# Editing a minibinder against a glyoxalase superfamily protein

The target was a glyoxalase/bleomycin resistance protein/dioxygenase superfamily protein.

Target sequence: MKINRSAVSLTVEDVDASAAFFADHLGFRPEMAADGFVSLAHPNAGLNVVFLRRGLEVLPEGFRDQHAAGLILAFTVDDAAAEQDRLRAAGARVTMPLRDEPWGERLFQVTDPNGVVVQFVQWLTTE

Starting binder sequence: GEYEFEIYKDGKPFARMIAPESDEEFKNPEAVVDYVAMIFPVYEVTLDEDDDGEPTVELRRREDQ

A model of the two together, with the target as the first chain:
Amino acid sequence: MKINRSAVSLTVEDVDASAAFFADHLGFRPEMAADGFVSLAHPNAGLNVVFLRRGLEVLPEGFRDQHAAGLILAFTVDDAAAEQDRLRAAGARVTMPLRDEPWGERLFQVTDPNGVVVQFVQWLTTE
Amino acid sequence: GEYEFEIYKDGKPFARMIAPESDEEFKNPEAVVDYVAMIFPVYEVTLDEDDDGEPTVELRRREDQ
Repeated sequence: MKINRSAVSLTVEDVDASAAFFADHLGFRPEMAADGFVSLAHPNAGLNVVFLRRGLEVLPEGFRDQHAAGLILAFTVDDAAAEQDRLRAAGARVTMPLRDEPWGERLFQVTDPNGVVVQFVQWLTTE
Repeated sequence: GEYEFEIYKDGKPFARMIAPESDEEFKNPEAVVDYVAMIFPVYEVTLDEDDDGEPTVELRRREDQ
């Protein structure tokens, strides 16, 4: 299977709030927009993030009336501690503070205004 | 530098695609159609032209049955 482009679509209550969070804090940029819909891109995340307002007619019937839940968007970063400090200073909600795991990951989580969880992971190298 | 495509739903203005020049893929209107069709699978998505001959992306409800 060859994959040419990737996106995740998330049904949320307040599209503008999530779009602003991802744009202002995470380096995403709006690429396509309408009332109740924003598609965001990132220069190197390898994944577009799409926010859709609950109830939109363009959504599949089984999705239309549900809020996106049970998802964690995970990205690797060069310096997780620096990113957590920057995000805290910018007012982002850190819902899992920075921790080091025994298998060599350093990670934290933020949560956006709609409850979307984003995890940032730094792989710790011994060398 | 940015690229823009107008997107219509059932013949009415719906959205606008704005991509940076660094995203070479979206310079191709067919790539825009493919992306929009991925997001909105219950709609038929086609490349069309406005009255001035400019390319547009159209979302139309699939014909009944």

All structures and binding effects here are model predictions, and experiments might show something different.

## The second strand and the loop after the helix

The first mutant changed the binder's phenylalanine 14 to leucine, methionine 17 to serine and proline 41 to leucine. Under these edits, the predicted interface became weaker. In the second strand, Phe14 had rested on the target's Ala34 and Val58, and Met17 on its Glu31 and Met32, while Pro41, in a loop, only grazed the target's Pro60. The mutant could not be placed reliably, so no single edit could be blamed, and the starting design remained the running best.

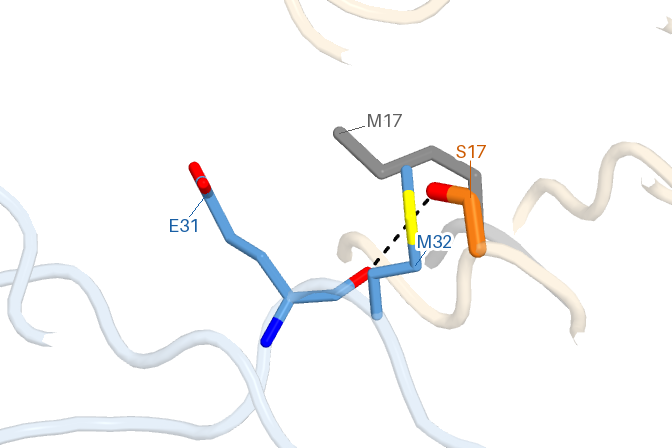
Methionine 17 to serine beside the target's Glu31 and Met32, with the old side chain gray, the new one orange and target residues blue. The close-ups each come from a single predicted structure, whose polar contacts are dashed; the description keeps to bonds found in a majority of the models.

Next came phenylalanine 40 to tyrosine. Relative to the running best, predicted affinity was lowered. Phe40, in the loop after the binder's helix, had sat against the target's Phe37, Leu52 and Val58, and the mutant had no dependable binding position. Tyrosine adds only a hydroxyl, which suggests that this greasy patch lacked either room or a hydrogen-bond partner for it. The edit was dropped.

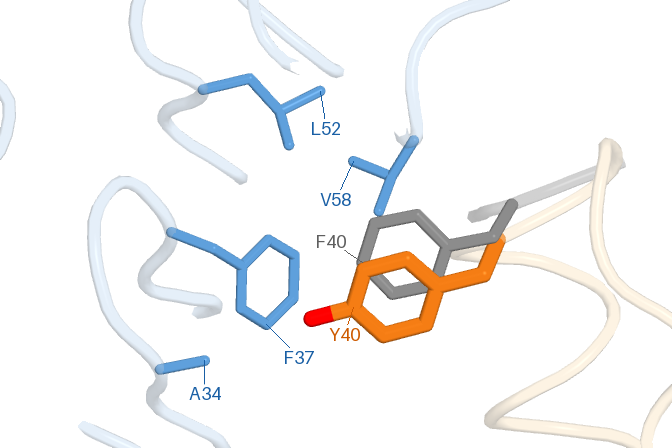
Phenylalanine 40 to tyrosine among the target's Ala34, Phe37, Leu52 and Val58.

Following methionine 17 to phenylalanine, the binder was predicted to bind about as tightly as the running best. The ring lay on the target's Glu31 and Met32 just as methionine had, so the extra bulk apparently bought nothing. Elsewhere, the binder's Phe26 left the target's Glu31, and its Arg61 neared the like-charged target Arg64. Methionine stayed.

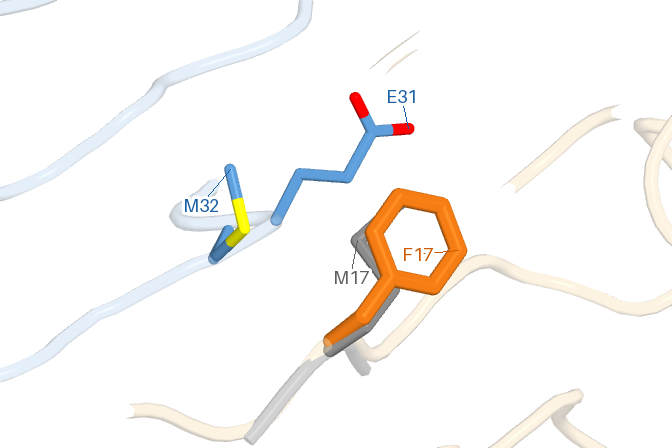
Methionine 17 to phenylalanine, with the target's Glu31 and Met32.

## The helix and the surrounding side chains

Changing tyrosine 35 to lysine, methionine 38 to arginine and isoleucine 39 to leucine, all in the helix, seemed to hurt modelled binding. Tyr35 had packed against the target's Arg5, Met32 and Asn48 and hydrogen-bonded to its Ser39 and Asn48. The binder's Met38 had brushed the target's Arg5 and Ala7, and its Ile39 had leaned on the target's Phe37 and Val50. No reliable complex emerged, and the mutant was discarded. Losing the tyrosine and adding positive charges near Arg5 were both plausible causes.

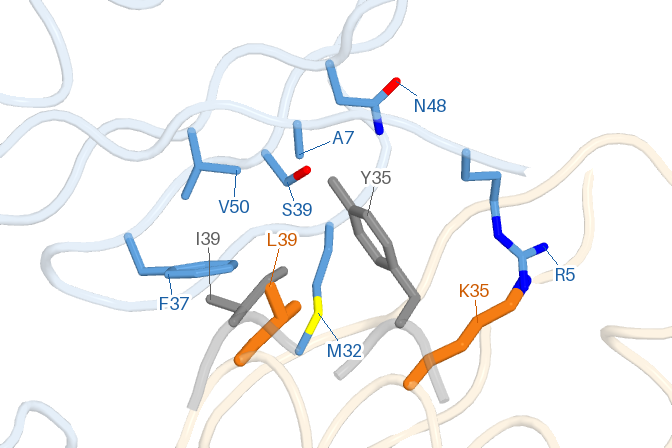
Tyrosine 35 to lysine and isoleucine 39 to leucine, with target residues including Arg5, Met32, Phe37, Ser39, Asn48 and Val50.

With proline 20 to alanine, phenylalanine 26 to asparagine and phenylalanine 40 to glutamate, the binder was predicted to hold the target less firmly. Pro20, in the second strand, had skimmed the target's Arg29, and Phe26, in a loop, had covered its Arg5 and Glu31. The mutant's placement was uncertain, and it was set aside. A charge in the hydrophobic site of Phe40 was probably costly, though the other edits may have contributed.

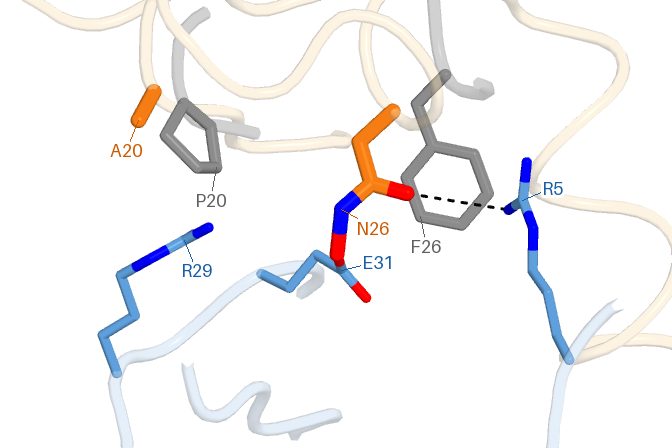
Phenylalanine 26 to asparagine and proline 20 to alanine near the target's Arg5, Arg29 and Glu31.

The mutant with isoleucine 18 to threonine and valine 42 to leucine was computed to be about as good a binder as the running best. Position 18 kept its backbone hydrogen bond to the target's Glu31, a strand-to-strand link that needs no particular side chain. In the loop after the helix, Leu42 met the target's Pro60 as valine had. The running best was unchanged.

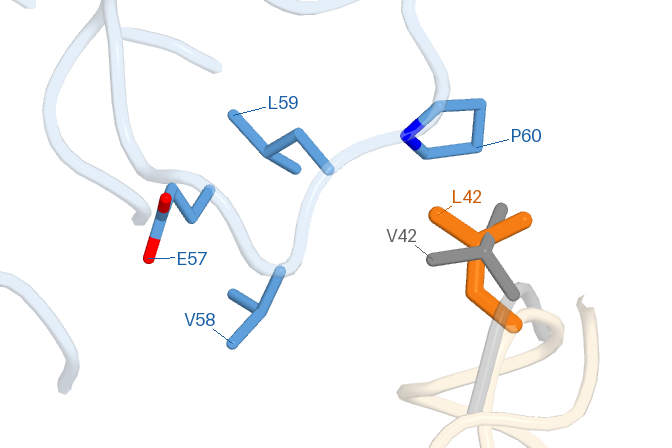
Valine 42 to leucine beside the target's Glu57, Val58, Leu59 and Pro60.

Under methionine 17 to asparagine, the predicted interface became neither stronger nor weaker. The shorter, polar side chain hardly reached the target's Glu31 and Met32, but the binder's Phe14 and Ala15 picked up the target's Phe37, and its Ile18 settled against Glu31. These neighbours may have compensated, and position 17 looked tolerant. The edit was not kept.

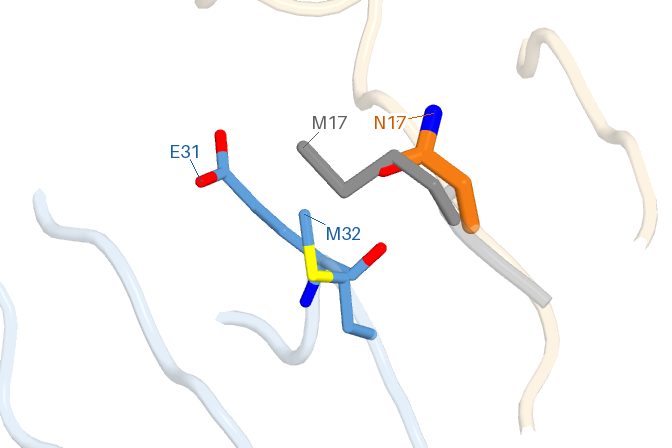
Methionine 17 to asparagine, with the target's Glu31 and Met32.

Then came valine 36 to alanine, in the helix. Predicted affinity was raised relative to the running best. Valine had pressed on the target's Met32, which alanine only grazed. The binder's Tyr35 now hydrogen-bonded to the target's Glu31 and packed against both it and the target's Ser39. Some packing was lost: binder Lys9 on target Val58, binder Tyr35 on target Asn48, and binder Ile39 on target Val50. The smaller side chain probably let the helix settle in a way that suited Tyr35, and alanine's liking for helices may also have helped. This mutant became the running best.

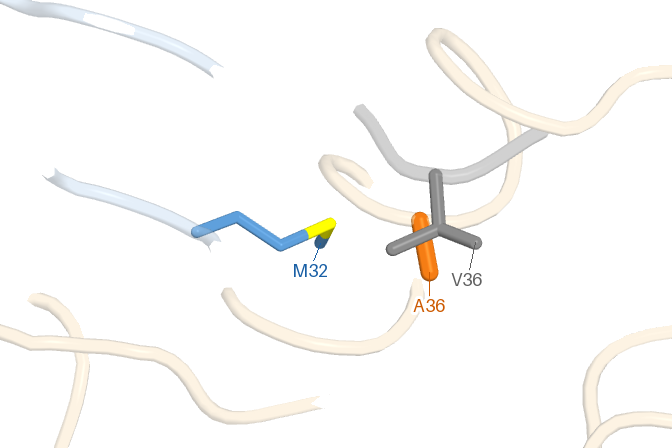
Valine 36 to alanine next to the target's Met32.

Following alanine 36 to leucine and methionine 38 to phenylalanine, the binder was predicted to bind far less tightly. Leu36 restored packing on the target's Met32, and Phe38 reached its Ala7 as well as the Arg5 that methionine had by now come to rest on. However, the binder's Tyr35 lost both its hydrogen bond and its packing with the target's Glu31, and Met17 also left that residue. Added bulk may have pushed the helix out of position, a reminder that new contacts can displace more useful ones. Neither edit was retained.

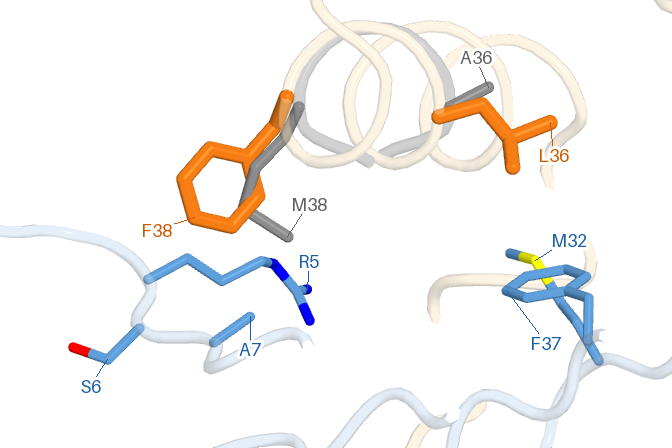
Methionine 38 to phenylalanine and alanine 36 to leucine, with the target's Arg5, Ser6, Ala7, Met32 and Phe37.

## The strands and their pairing with the target

Changing isoleucine 18 to tryptophan, tyrosine 43 to tryptophan and arginine 61 to methionine seemed to hurt modelled binding badly. Trp18 kept the backbone bond and extended its packing from the target's Glu31 across Pro30, Met32 and Ala33. Trp43, in the third strand, added the target's Glu57 to the Val58 that tyrosine had touched. In the fourth strand, Met61 made no lasting contact, giving up a salt bridge to the target's Glu57 along with an unfavorable approach to its Arg64. The binder's Tyr35 also slipped off the target's Ser39. Crowding or the lost bridge could have been responsible, and the mutant was rejected.

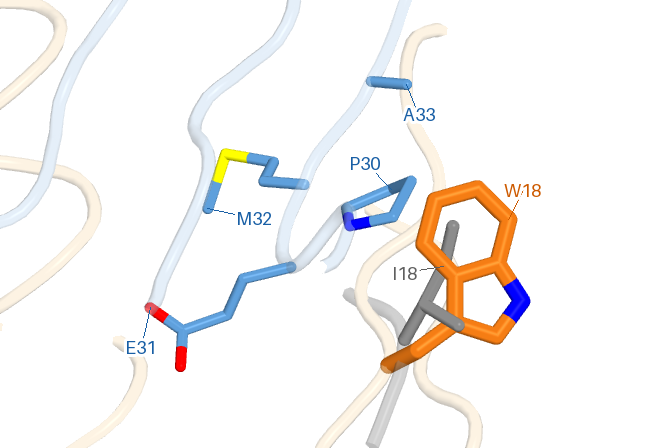
Isoleucine 18 to tryptophan along the target's Pro30, Glu31, Met32 and Ala33.

With proline 20 to isoleucine, the binder held the target less firmly in the prediction. Both side chains lay against the target's Arg29. The binder's Asp23 gained a salt bridge to the target's Arg5, but Tyr35 lost its hydrogen bond to the target's Glu31 and its packing there and on Ser39. Proline's rigidity may have helped maintain that arrangement, and proline stayed.

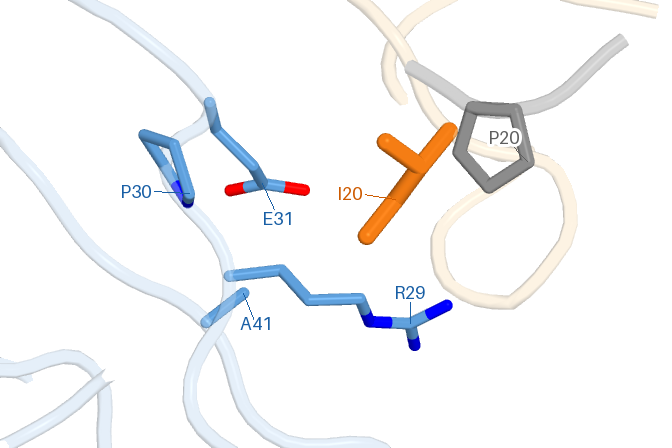
Proline 20 to isoleucine near the target's Arg29, Pro30, Glu31 and Ala41.

## The helix face and the side chains beside it

The mutant with tyrosine 35 to histidine, alanine 36 to proline and phenylalanine 40 to leucine was predicted to be a much worse binder than the running best. It had no trustworthy placement and was dropped. Histidine probably could not reproduce tyrosine's hydrogen bonds to the target's Glu31, Ser39 and Asn48. Proline tends to break helices, and leucine removed the ring that had lain on the target's Met32, Phe37 and Val58. Any of these could have mattered.

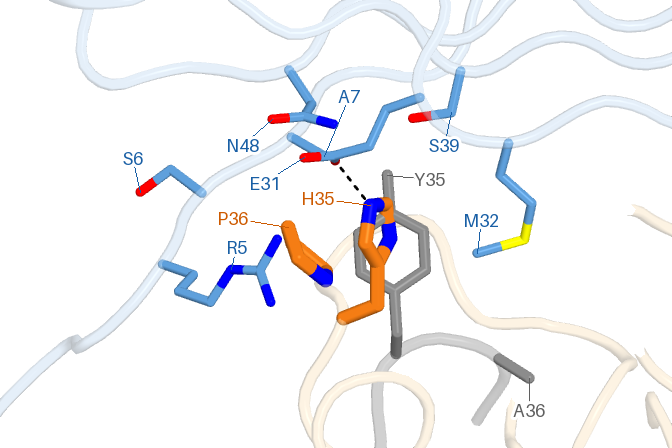
Tyrosine 35 to histidine and alanine 36 to proline, with target residues including Arg5, Glu31, Met32, Ser39 and Asn48.

Under alanine 19 to valine, in the second strand, the predicted interface became weaker. Neither residue made steady contact with the target, so the effect was presumably indirect. The binder's Tyr35 again lost its hold on the target's Glu31, while regaining packing on Asn48, and Phe40 left the target's Met32. Extra bulk within the binder may have shifted the helix. Alanine was retained.

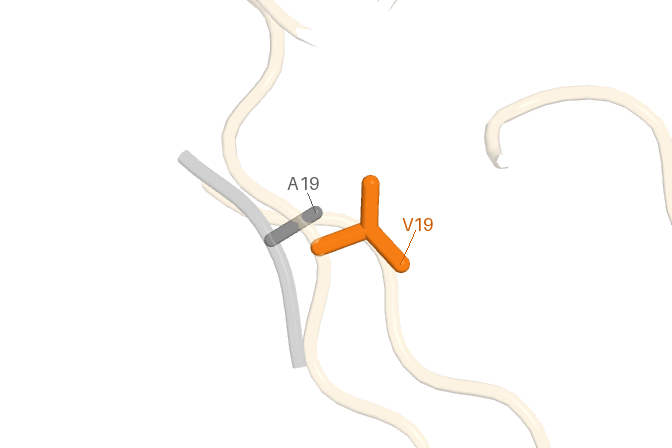
Alanine 19 to valine, with no target residue close enough to be drawn.

The next mutant paired phenylalanine 14 to tryptophan with methionine 17 to leucine. Its predicted affinity was raised relative to the running best. Phe14 had by then been resting only on the target's Val58, whereas Trp14 spanned Ala34, Phe37 and Val58. Leu17 kept methionine's contacts with the target's Glu31 and Met32. Elsewhere, the binder's Lys9 and Ile39 regained packing, while its Phe40 and Val42 gave some up. The broader ring on a hydrophobic surface was the likelier contributor, though it was never tested alone. Both edits were carried forward.

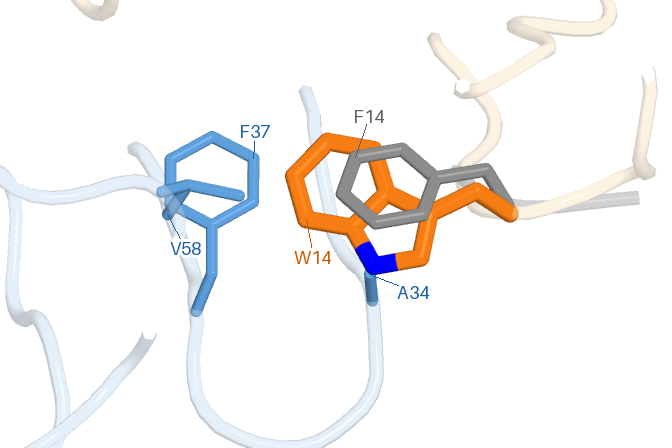
Phenylalanine 14 to tryptophan beside the target's Ala34, Phe37 and Val58.

Following alanine 31 to valine in its helix, the binder was predicted to bind more tightly. Both side chains merely brushed the target's Arg5, and the contacts did not explain the gain. The mutant became the running best.

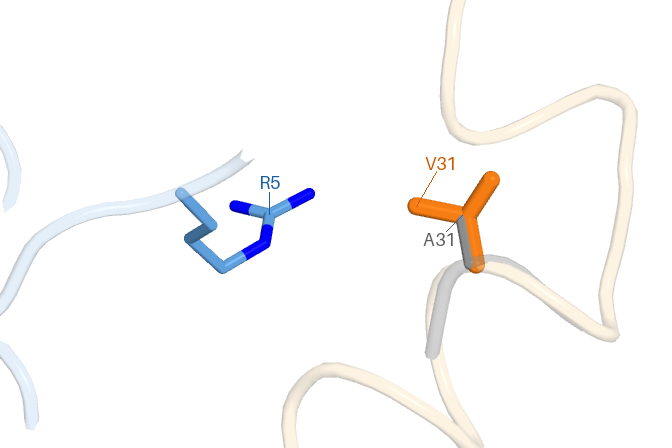
The binder's alanine 31 to valine near the target's Arg5.

Changing isoleucine 18 to valine, isoleucine 39 to leucine and valine 42 to leucine seemed to help modelled binding. Val18 preserved the backbone bond to the target's Glu31, and Leu42 stayed on its Pro60. Leu39 kept the target's Phe37 but left Val50, and the binder's Met38 came off the target's Ala7. These contacts offered no clear reason for the improvement, and Leu42 had earlier been part of a neutral pair. All three edits entered the running best.

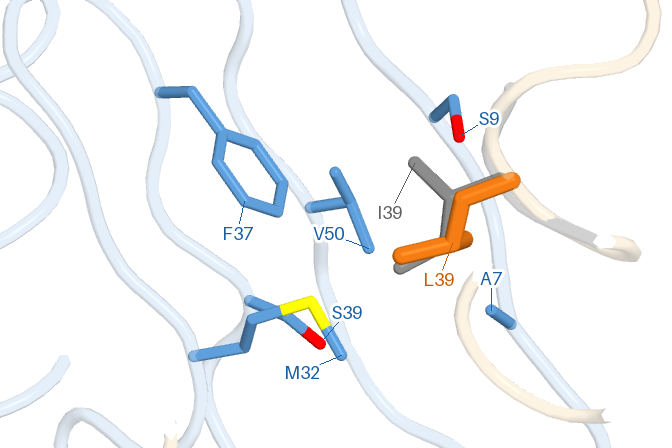
The binder's isoleucine 39 to leucine among the target's Ala7, Ser9, Met32, Phe37, Ser39 and Val50.

## The sheet and its neighbouring loops

With arginine 16 to phenylalanine, the binder was predicted to hold the target about as firmly as before. This second-strand position hydrogen-bonded to the target's Ala33 through its backbone in both versions, which probably explains why such different side chains performed alike. Arginine stayed.

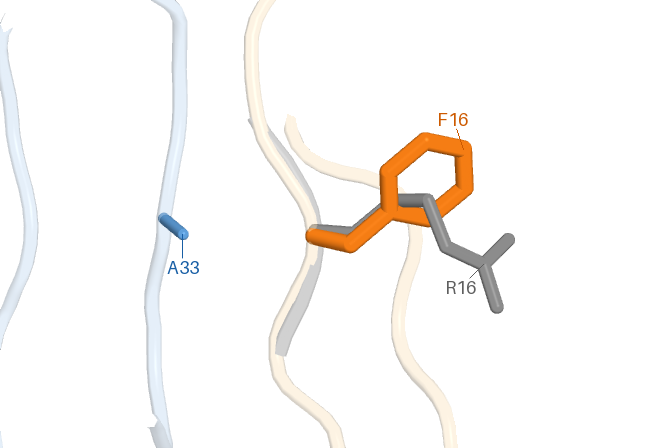
Arginine 16 to phenylalanine beside the target's Ala33.

The threonine 56 to valine mutant was computed to be roughly as good a binder as the running best. The two side chains are similar in shape, and neither made a lasting target contact from this spot in the fourth strand. The edit was not adopted.

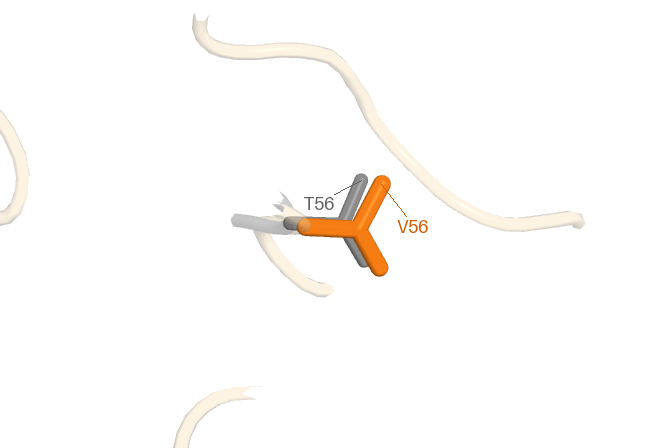
Threonine 56 to valine, with no target residue near enough to be shown.

Under leucine 17 to alanine, aspartate 23 to glutamate and phenylalanine 40 to isoleucine, the predicted interface became far weaker. Leu17 had lain on the target's Glu31, and Asp23, in a loop, had formed a salt bridge with its Arg29 despite the like-charged Glu31 nearby. Phe40 had covered the target's Phe37 and Val58. The mutant could not be positioned with confidence and was discarded. Suspicion fell on position 40, where every replacement had accompanied such a result, although only tyrosine was tested alone.

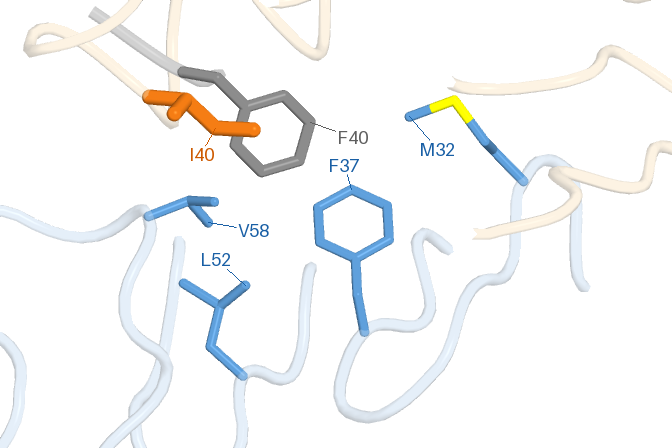
Phenylalanine 40 to isoleucine among the target's Met32, Phe37, Leu52 and Val58.

## The complex as a whole

The overall best design carried Trp14, Leu17, Val18, Val31, Ala36, Leu39 and Leu42. It was predicted to bind far better than the starting design, with a confidently modelled interface.

Final binder sequence: GEYEFEIYKDGKPWARLVAPESDEEFKNPEVVVDYAAMLFPLYEVTLDEDDDGEPTVELRRREDQ

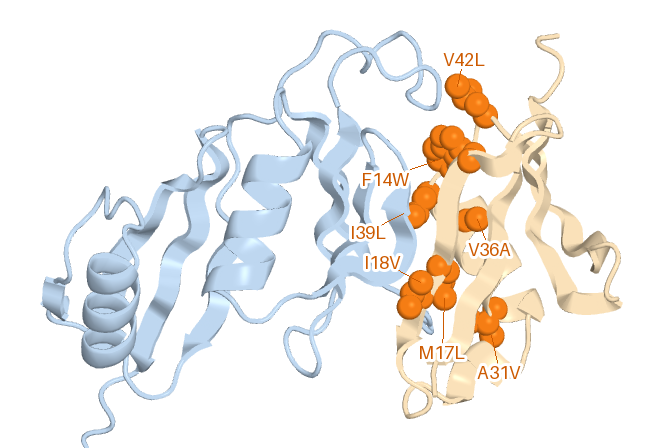
The whole final complex, with the target pale blue, the binder pale orange and side chains that differ from the start as orange spheres.

The predictions favored a binder whose second strand paired with the target's Glu31 and Ala33 through the backbone at positions 18 and 16. Side chains at 16 and 17 were fairly free, and modest ones suited 18. The target's hydrophobic surface around Ala34, Phe37 and Val58 was best served by tryptophan at binder position 14 and phenylalanine at 40, supported by Leu39 and Tyr43, with Leu42 on the target's Pro60. In the helix, the favored arrangement was a small residue at 36 beside Tyr35, which hydrogen-bonded to the target's Glu31, Ser39 and Asn48. Valine was preferred to alanine at binder position 31, for reasons that remained unclear. At the edges, the binder's Asp23, Glu25 and Lys9 met opposite charges on the target's Arg29, Arg5 and Glu57.

The predictions argued against replacing Phe40, enlarging Ala19 or exchanging Pro20 for isoleucine. On the less direct evidence of combined edits, they also disfavored replacing Tyr35, putting bulk, positive charge or proline on the helix face, and placing tryptophan at 18 and 43 while giving up Arg61.